Side-chain swaps in a nanobody against the ribonuclease P protein component

The starting design is a nanobody that lays its CDR3 loop along a helical stretch of its target, the ribonuclease P protein component. CDR1 and CDR2 meet the end of that stretch, while framework residues rest against neighbouring loops.

Target sequence: MIKAPETLTKRSDFVKLNKGGKHVRAAFVIRFDRNDIGWPRIGITASKKIGNAVARNRAKRRLRAAIRACHPKLMGKAIDINIIARTNILDIAHADLIQDLTACFDLIGGESA

Starting nanobody: EVQLVESGGGLVQPGGSLRLSCAASGFTISSAFMSWVRQAPGKGLEWIGRIADSGDTAYNPSLKSLVTISRDNSKNTLYLQMNSLRAEDTATYYCARLESRDYYFHPIWGQGTTVTVSS

Structure prediction before any mutation:
Amino acid sequence: MIKAPETLTKRSDFVKLNKGGKHVRAAFVIRFDRNDIGWPRIGITASKKIGNAVARNRAKRRLRAAIRACHPKLMGKAIDINIIARTNILDIAHADLIQDLTACFDLIGGESA
Amino acid sequence: EVQLVESGGGLVQPGGSLRLSCAASGFTISSAFMSWVRQAPGKGLEWIGRIADSGDTAYNPSLKSLVTISRDNSKNTLYLQMNSLRAEDTATYYCARLESRDYYFHPIWGQGTTVTVSS
């Protein structure tokens, strides 16, 4: 028996997204594409451009908190999403981060109808 | 304890039809997002479709004309009707309940039922 991964785990999953859809916001870039597994998978990337390990961990923590607030909007969609932190993630107000991410998820949900 | 038990698989000739069942226990099927997926031998998972808690359905575009998902809330059972079956439809078929957790989604899988399409 083979289980589908709950999150993006394969290099091929990430490569596919680089050729898919894109939304750019102040604190992040979202890459997304349809998947063949039938439910949403969400990944988070924080590169060395963000800073040291402490900064990268903070960036990921801030993104996870925003995702908790809005990811249910993706329920029922067969889509893979990678959210790539930009340096502004360390400074953006939490409410603005949620607003930006929610707007992107609304666009992505609408496009996959 | 949440459980999903698929049944109705077996050997069928090309061009045939088959209805698979997924009996749910430990939760109310009409309150959940339910999916069917399949895995052909040596291949990855292929999503077939899902039924939302509202009853709305959505399908993999490549399979849309061949399959229908339904449920019987009084029996707490999900169905997959498949028509015009071909050899490439040979696979293990799984039902799944999708949960939203923390900041990600988590499917709960059944055991699977095997469909073989062969002349």
């Amino acid at each position: 028996m083979i289980k589908a991964p709950e999150t993006l785990t394969k290099r091929s999953d990430f490569v596919k997204l680089n050729k898919g859809g894109k939304h750019v916001r102040a604190a992040f870039v979202i890459r997304f594409d349809r998947n063949d597994i039938g439910w949403p998978r969400i990944g988070i990337t924080a590169s060395k451009k963000i800073g040291n390990a402490v900064a990268r961990n903070r960036a990921k923590r801030r993104l996870r908190a925003a995702i908790r607030a809005c990811h249910p909007k993706l329920m029922g969609k067969a889509i893979d999403i990678n959210i790539i932190a930009r340096t502004n993630i360390l400074d953006i107000a939490h409410a603005d981060l949620i607003q930006d991410l929610t707007a992107c998820f609304d666009l992505i949900g609408g496009e996959s109808a | 304890e949440v459980q999903l038990v698929e049944s109705g698989g077996g050997l069928v000739q090309p061009g045939g039809s088959l209805r698979l069942s997924c009996a749910a226990s430990g939760f109310t099927i009409s309150s959940a997002f339910m999916s069917w997926v399949r895995q052909a031998p040596g291949k990855g998972l292929e999503w077939i479709g899902r039924i939302a808690d509202s009853g709305d359905t959505a399908y993999n575009p490549s399979l849309k004309s061949l399959v229908t998902i339904s449920r019987d809330n009084s029996k707490n059972t999900l169905y997959l009707q498949m028509n015009s079956l071909r050899a490439e439809d040979t696979a293990t078929y799984y039902c799944a309940r999708l949960e939203s957790r923390d900041y990600y989604f988590h499917p709960i899988w059944g055991q699977g039922t095997t469909v073989t399409v062969s002349s």

Numbering runs sequentially along each chain, without an antibody scheme. Binder F105 sits among target P40, H71, L74 and M75, and binder Y103 reaches target R64, I67 and R68. Binder W47 covers target I37 and G38, and binder W109 meets target A4 and W39.

All structures and binding outcomes here come from computation, and none is measured. Each variant makes one swap in the binder and is compared with the baseline, the best design so far.

1. What does F105Q do to the CDR3 site that touches target P40, H71, L74 and M75? It brings a large predicted loss. The model cannot place the variant reliably, but polar glutamine is probably a poor substitute for a ring in this mostly nonpolar pocket.

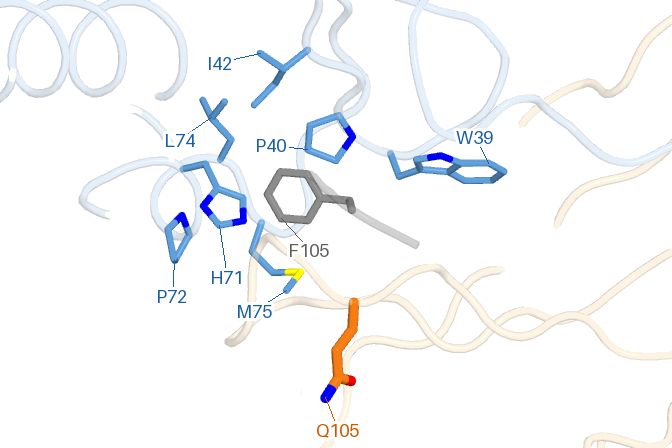
F105Q overlaid on the baseline pose, with the old side chain gray, the new one orange and target residues, including P40, H71, L74 and M75, blue. Dashes in these pictures mark polar contacts in a single prediction; the text goes by what most predictions agree on, which may be fewer bonds.

2. How does S100F fare, replacing a CDR3 serine that hydrogen-bonds to target H71? Computed binding goes up, and this variant becomes the baseline. The new ring lies against target I67, R68 and H71. Covering that helix surface seems to outweigh the lost hydrogen bonds from binder S100 and Y104 to target H71, along with reduced packing by binder Y103.

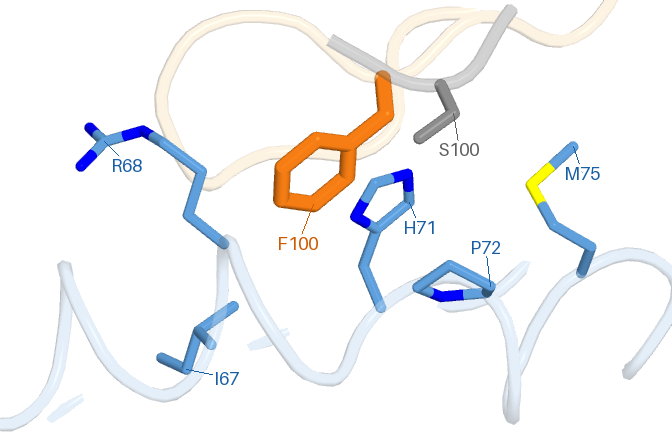
S100F beside target I67, R68 and H71.

3. What follows from Y104K, where the CDR3 tyrosine now rests on target T7? Predicted binding is stronger, and the swap is carried forward. Lysine finds no lasting partner, the nanobody repositions, and binder L45 moves from target A4 to P5. These contacts do not explain the gain.

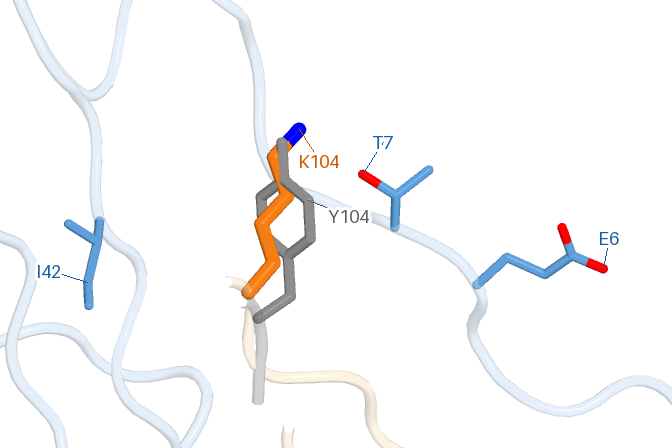
Y104K near target E6, T7 and I42.

4. Does K104Q matter, given that the lysine has no regular partner on the target? Computed binding is about level, so lysine stays. Glutamine touches target T7 and I42 and hydrogen-bonds to the latter's backbone, a reminder that added contacts need not improve a design.

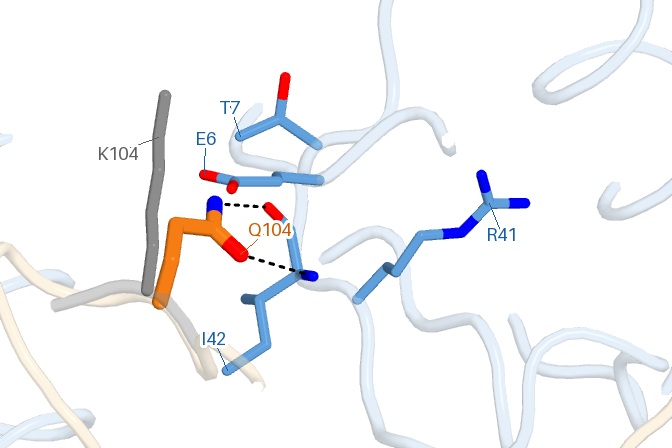
K104Q with target T7, R41 and I42.

5. What about T57V, at a CDR2 threonine that makes no sustained contact? The prediction is essentially unchanged, and the baseline stands. The nanobody sits differently, but valine also stays clear of the target, which may be why the hydroxyl is dispensable.

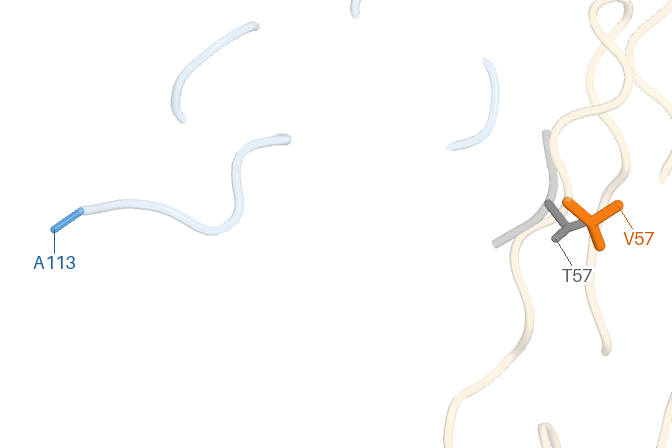
T57V shown with target A113.

6. How does D56P compare, next door at an aspartate that is also free of the target? Predicted binding holds about steady, and the swap is not kept. Proline engages nothing either, and new framework contacts with target I2 and A4 bring no evident benefit.

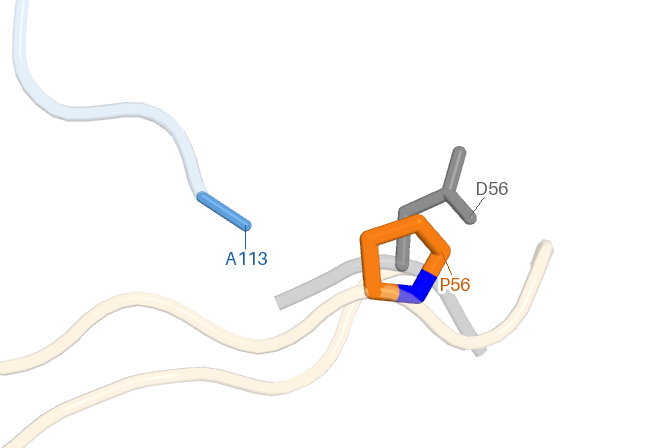
D56P shown with target A113.

7. What happens when F105Y adds a hydroxyl to the ring among target P40, I42, H71, L74 and M75? Computed binding goes down. Tyrosine hydrogen-bonds to the side chain and backbone of target H71, but loses target L74 as the nanobody moves. Accommodating the hydroxyl probably spoils the ring's fit.

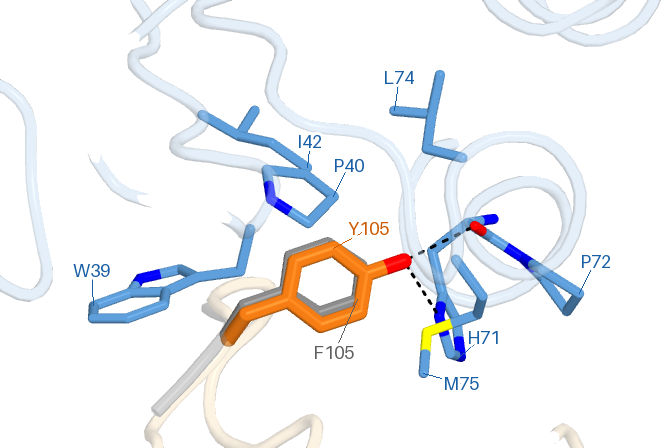
F105Y among target P40, I42, H71, L74 and M75.

8. What is the effect of R50E, at a CDR2 arginine that leans on target G76 and hydrogen-bonds to its backbone? The predicted loss is large, with no dependable placement of the binder. Glutamate is shorter, reverses the charge and cannot donate a hydrogen bond to a backbone carbonyl, any of which could contribute.

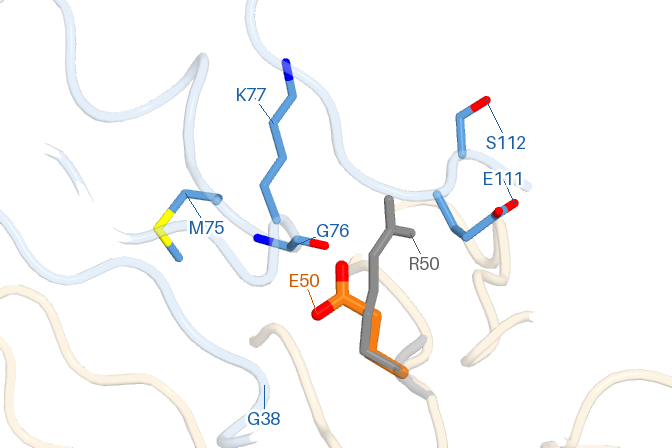
R50E overlaid on the baseline pose near target M75, G76 and K77.

9. And R50N, which puts a small neutral amide in place of that partner of target G76? Predicted binding is weaker. Asparagine keeps a hydrogen bond to the same backbone, but the packing there disappears and the nanobody shifts. The bond alone appears insufficient without arginine's reach or charge.

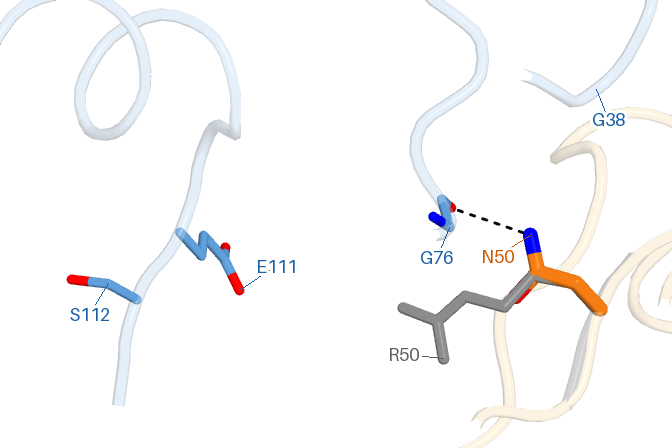
R50N near target G38 and G76.

10. How does F33L play out in CDR1, where phenylalanine covers target M75 and G76? The result is a predicted loss. Leucine touches the same residues from an altered binding position, suggesting that a broad, flat ring covers this helix end better than a branched chain.

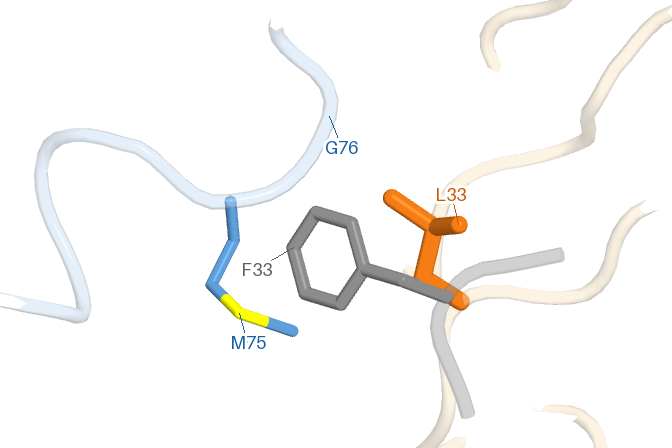
F33L against target M75 and G76.

11. What comes of P107G, at the CDR3 proline lying against target W39? Computed binding falls steeply, and the modelled complex is too uncertain to read. Glycine likely leaves the tryptophan uncovered and makes the loop more flexible.

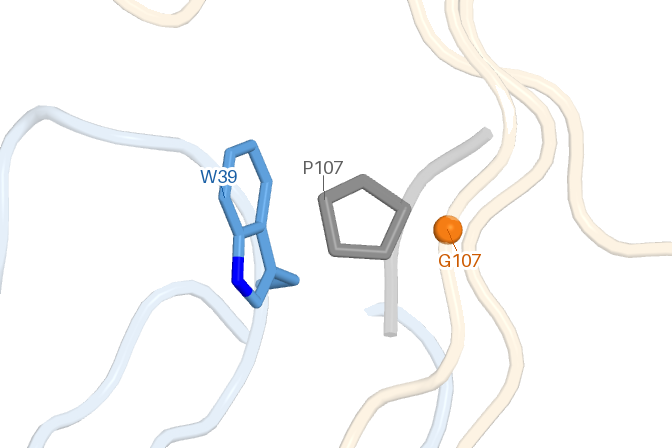
P107G overlaid on the baseline pose beside target W39.

12. What does R50Q change, with glutamine replacing the arginine that holds target G76? Predicted binding is much weaker. The nanobody rearranges, and glutamine hydrogen-bonds to target H71 instead. Losing the link to target G76 may be why it fares worse than asparagine.

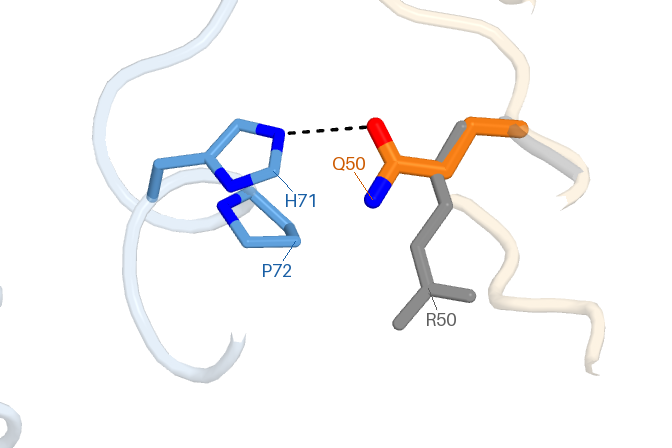
R50Q near target H71 and P72, with the baseline binder overlaid on the new pose.

13. How does S35H do, at a CDR1 serine that only grazes target G38? It gives a large predicted loss, and no trustworthy arrangement emerges. A histidine ring may be too bulky here, crowding either the target loop or the binder's own side chains.

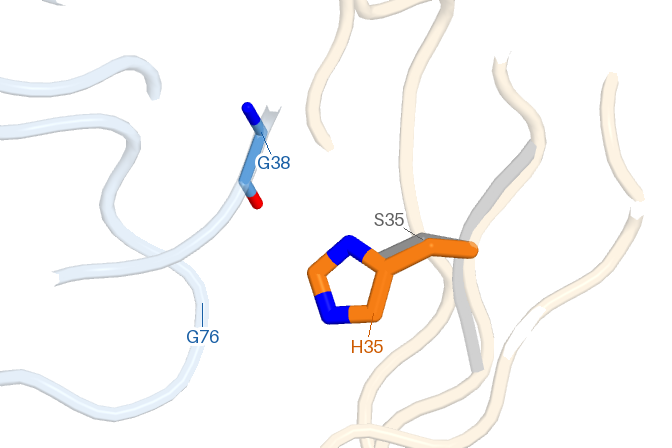
S35H overlaid on the baseline pose near target G38 and G76.

14. Where does F105P lead, exchanging the ring that contacts target P40, I42, H71, L74 and M75? Computed binding goes down sharply. Proline reaches only target P40 and I42, and in the shifted complex binder F100 leaves target I67 and R68 for M75. Proline probably underfills the pocket and may also bend CDR3.

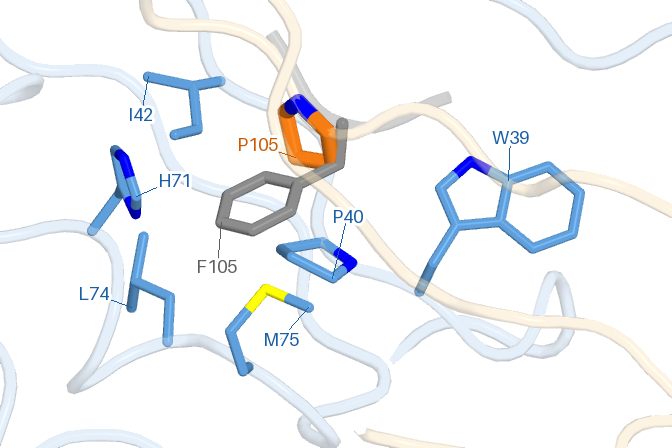
F105P with target P40, I42, H71 and M75.

15. What if F100S restores the starting serine, where the ring now meets target I67, R68 and H71? Predicted binding weakens. The serine's hydrogen bond to target H71 returns, as does a salt bridge from binder D102 to target R68. As in variant 2, these polar contacts seem worth less than the ring's coverage.

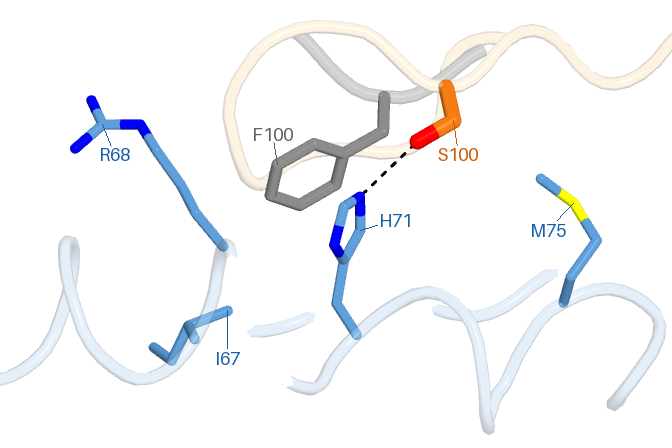
F100S beside target I67, R68 and H71.

16. How does P107L fare at the proline that touches target W39? There is a predicted gain, making this variant the baseline. Leucine keeps that contact, and its backbone hydrogen-bonds to target E6, while the framework settles against target I2 and A4. Unlike proline, leucine has a backbone NH to donate, and unlike glycine it offers a nonpolar side chain. The combination plausibly explains the gain.

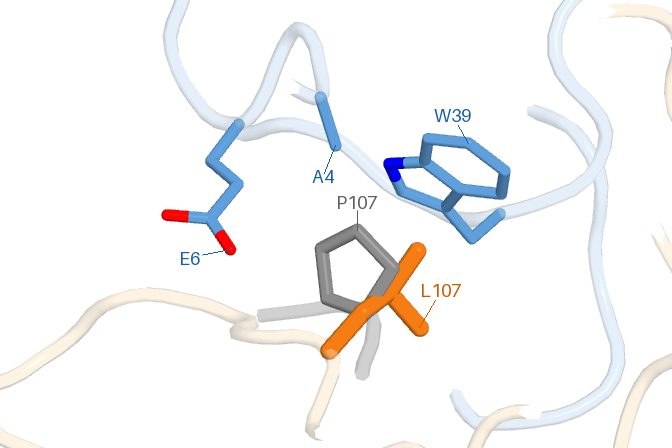
P107L with target A4, E6 and W39.

17. What results from F105W, at the phenylalanine surrounded by target P40, I42, H71, L74 and M75? Predicted binding is far weaker, and the model finds no convincing fit. Tryptophan's fused rings are probably too large for the pocket.

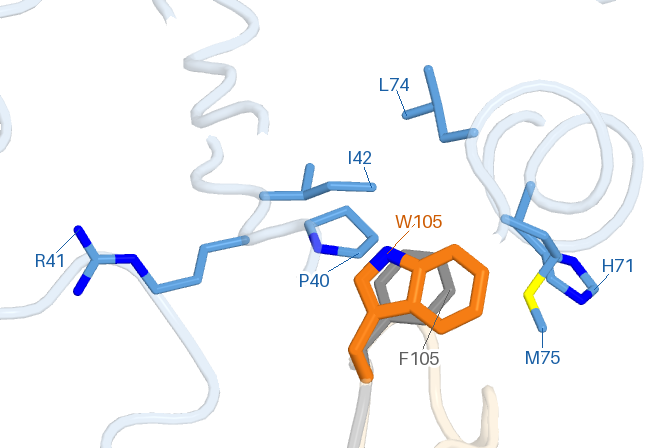
F105W overlaid on the baseline pose among target P40, I42, H71, L74 and M75.

18. What does Y103Q do where the CDR3 tyrosine lies along target R64 and R68? Computed binding drops a long way, leaving the binder's position uncertain. An aromatic face can stack against arginine side chains, and glutamine presumably offers too little flat surface to replace it.

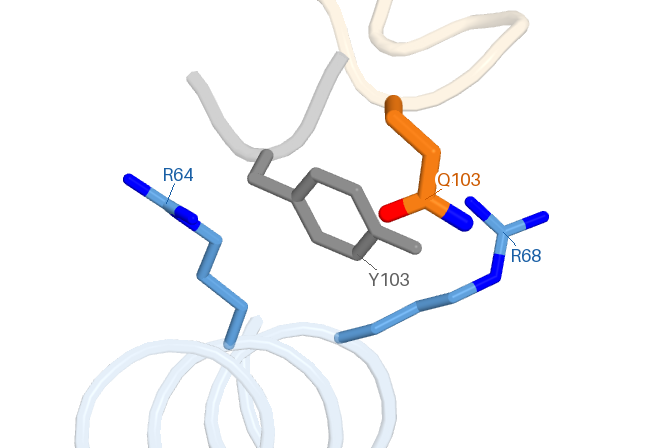
Y103Q overlaid on the baseline pose by target R64 and R68.

19. And Y103D, which trades the same ring beside target R64 and R68 for a negative charge? This too is a large predicted loss, without a reliable structure. Although aspartate complements the arginines in charge, the two swaps here suggest that the site depends on the ring's size and shape.

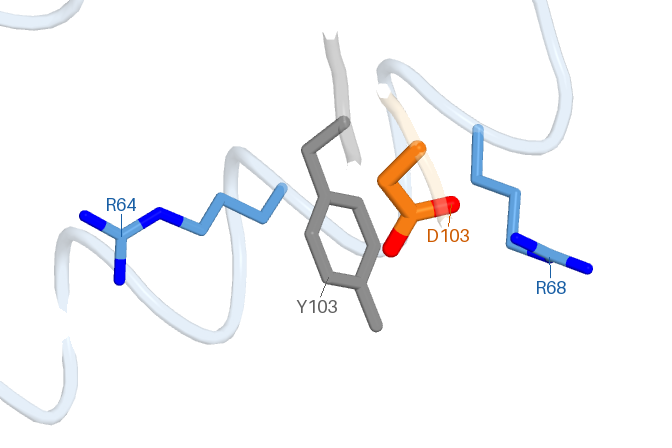
Y103D overlaid on the baseline pose by target R64 and R68.

The best design in the series is variant 16, carrying S100F+Y104K+P107L. Its predicted binding is far stronger than the starting design's, and its interface is modelled with confidence.

Final nanobody: EVQLVESGGGLVQPGGSLRLSCAASGFTISSAFMSWVRQAPGKGLEWIGRIADSGDTAYNPSLKSLVTISRDNSKNTLYLQMNSLRAEDTATYYCARLEFRDYKFHLIWGQGTTVTVSS

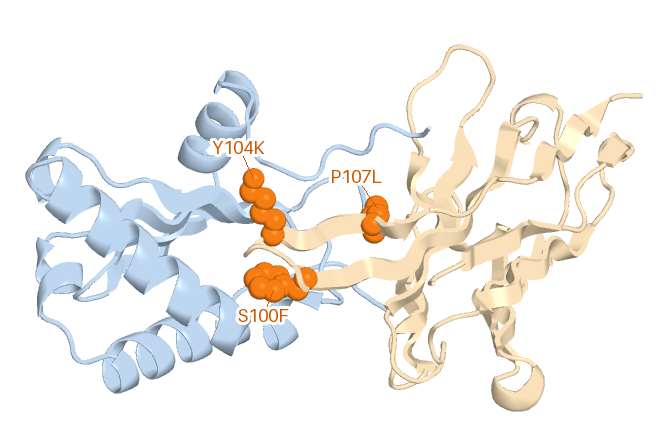
The whole final complex, with the target pale blue, the binder pale orange and the side chains of S100F+Y104K+P107L as orange spheres.

For this target, the predictions favor aromatic coverage of the helical stretch: binder F100 on target I67, R68 and H71, binder Y103 along target R64 and R68, and binder F33 over target M75 and G76. The pocket around binder position 105 prefers phenylalanine to every smaller, larger or more polar replacement tried. The predictions also favor two residues that combine packing with a hydrogen bond: binder R50 at target G76, and binder L107 at target W39 and E6.

Binder positions 56 and 57 tolerate the swaps tried, and at 104 lysine ranks above tyrosine and about level with glutamine. The changes to avoid, by these predictions, are removing the rings along the helix, replacing binder R50 with an acid or amide, and putting histidine at binder position 35 or glycine at 107.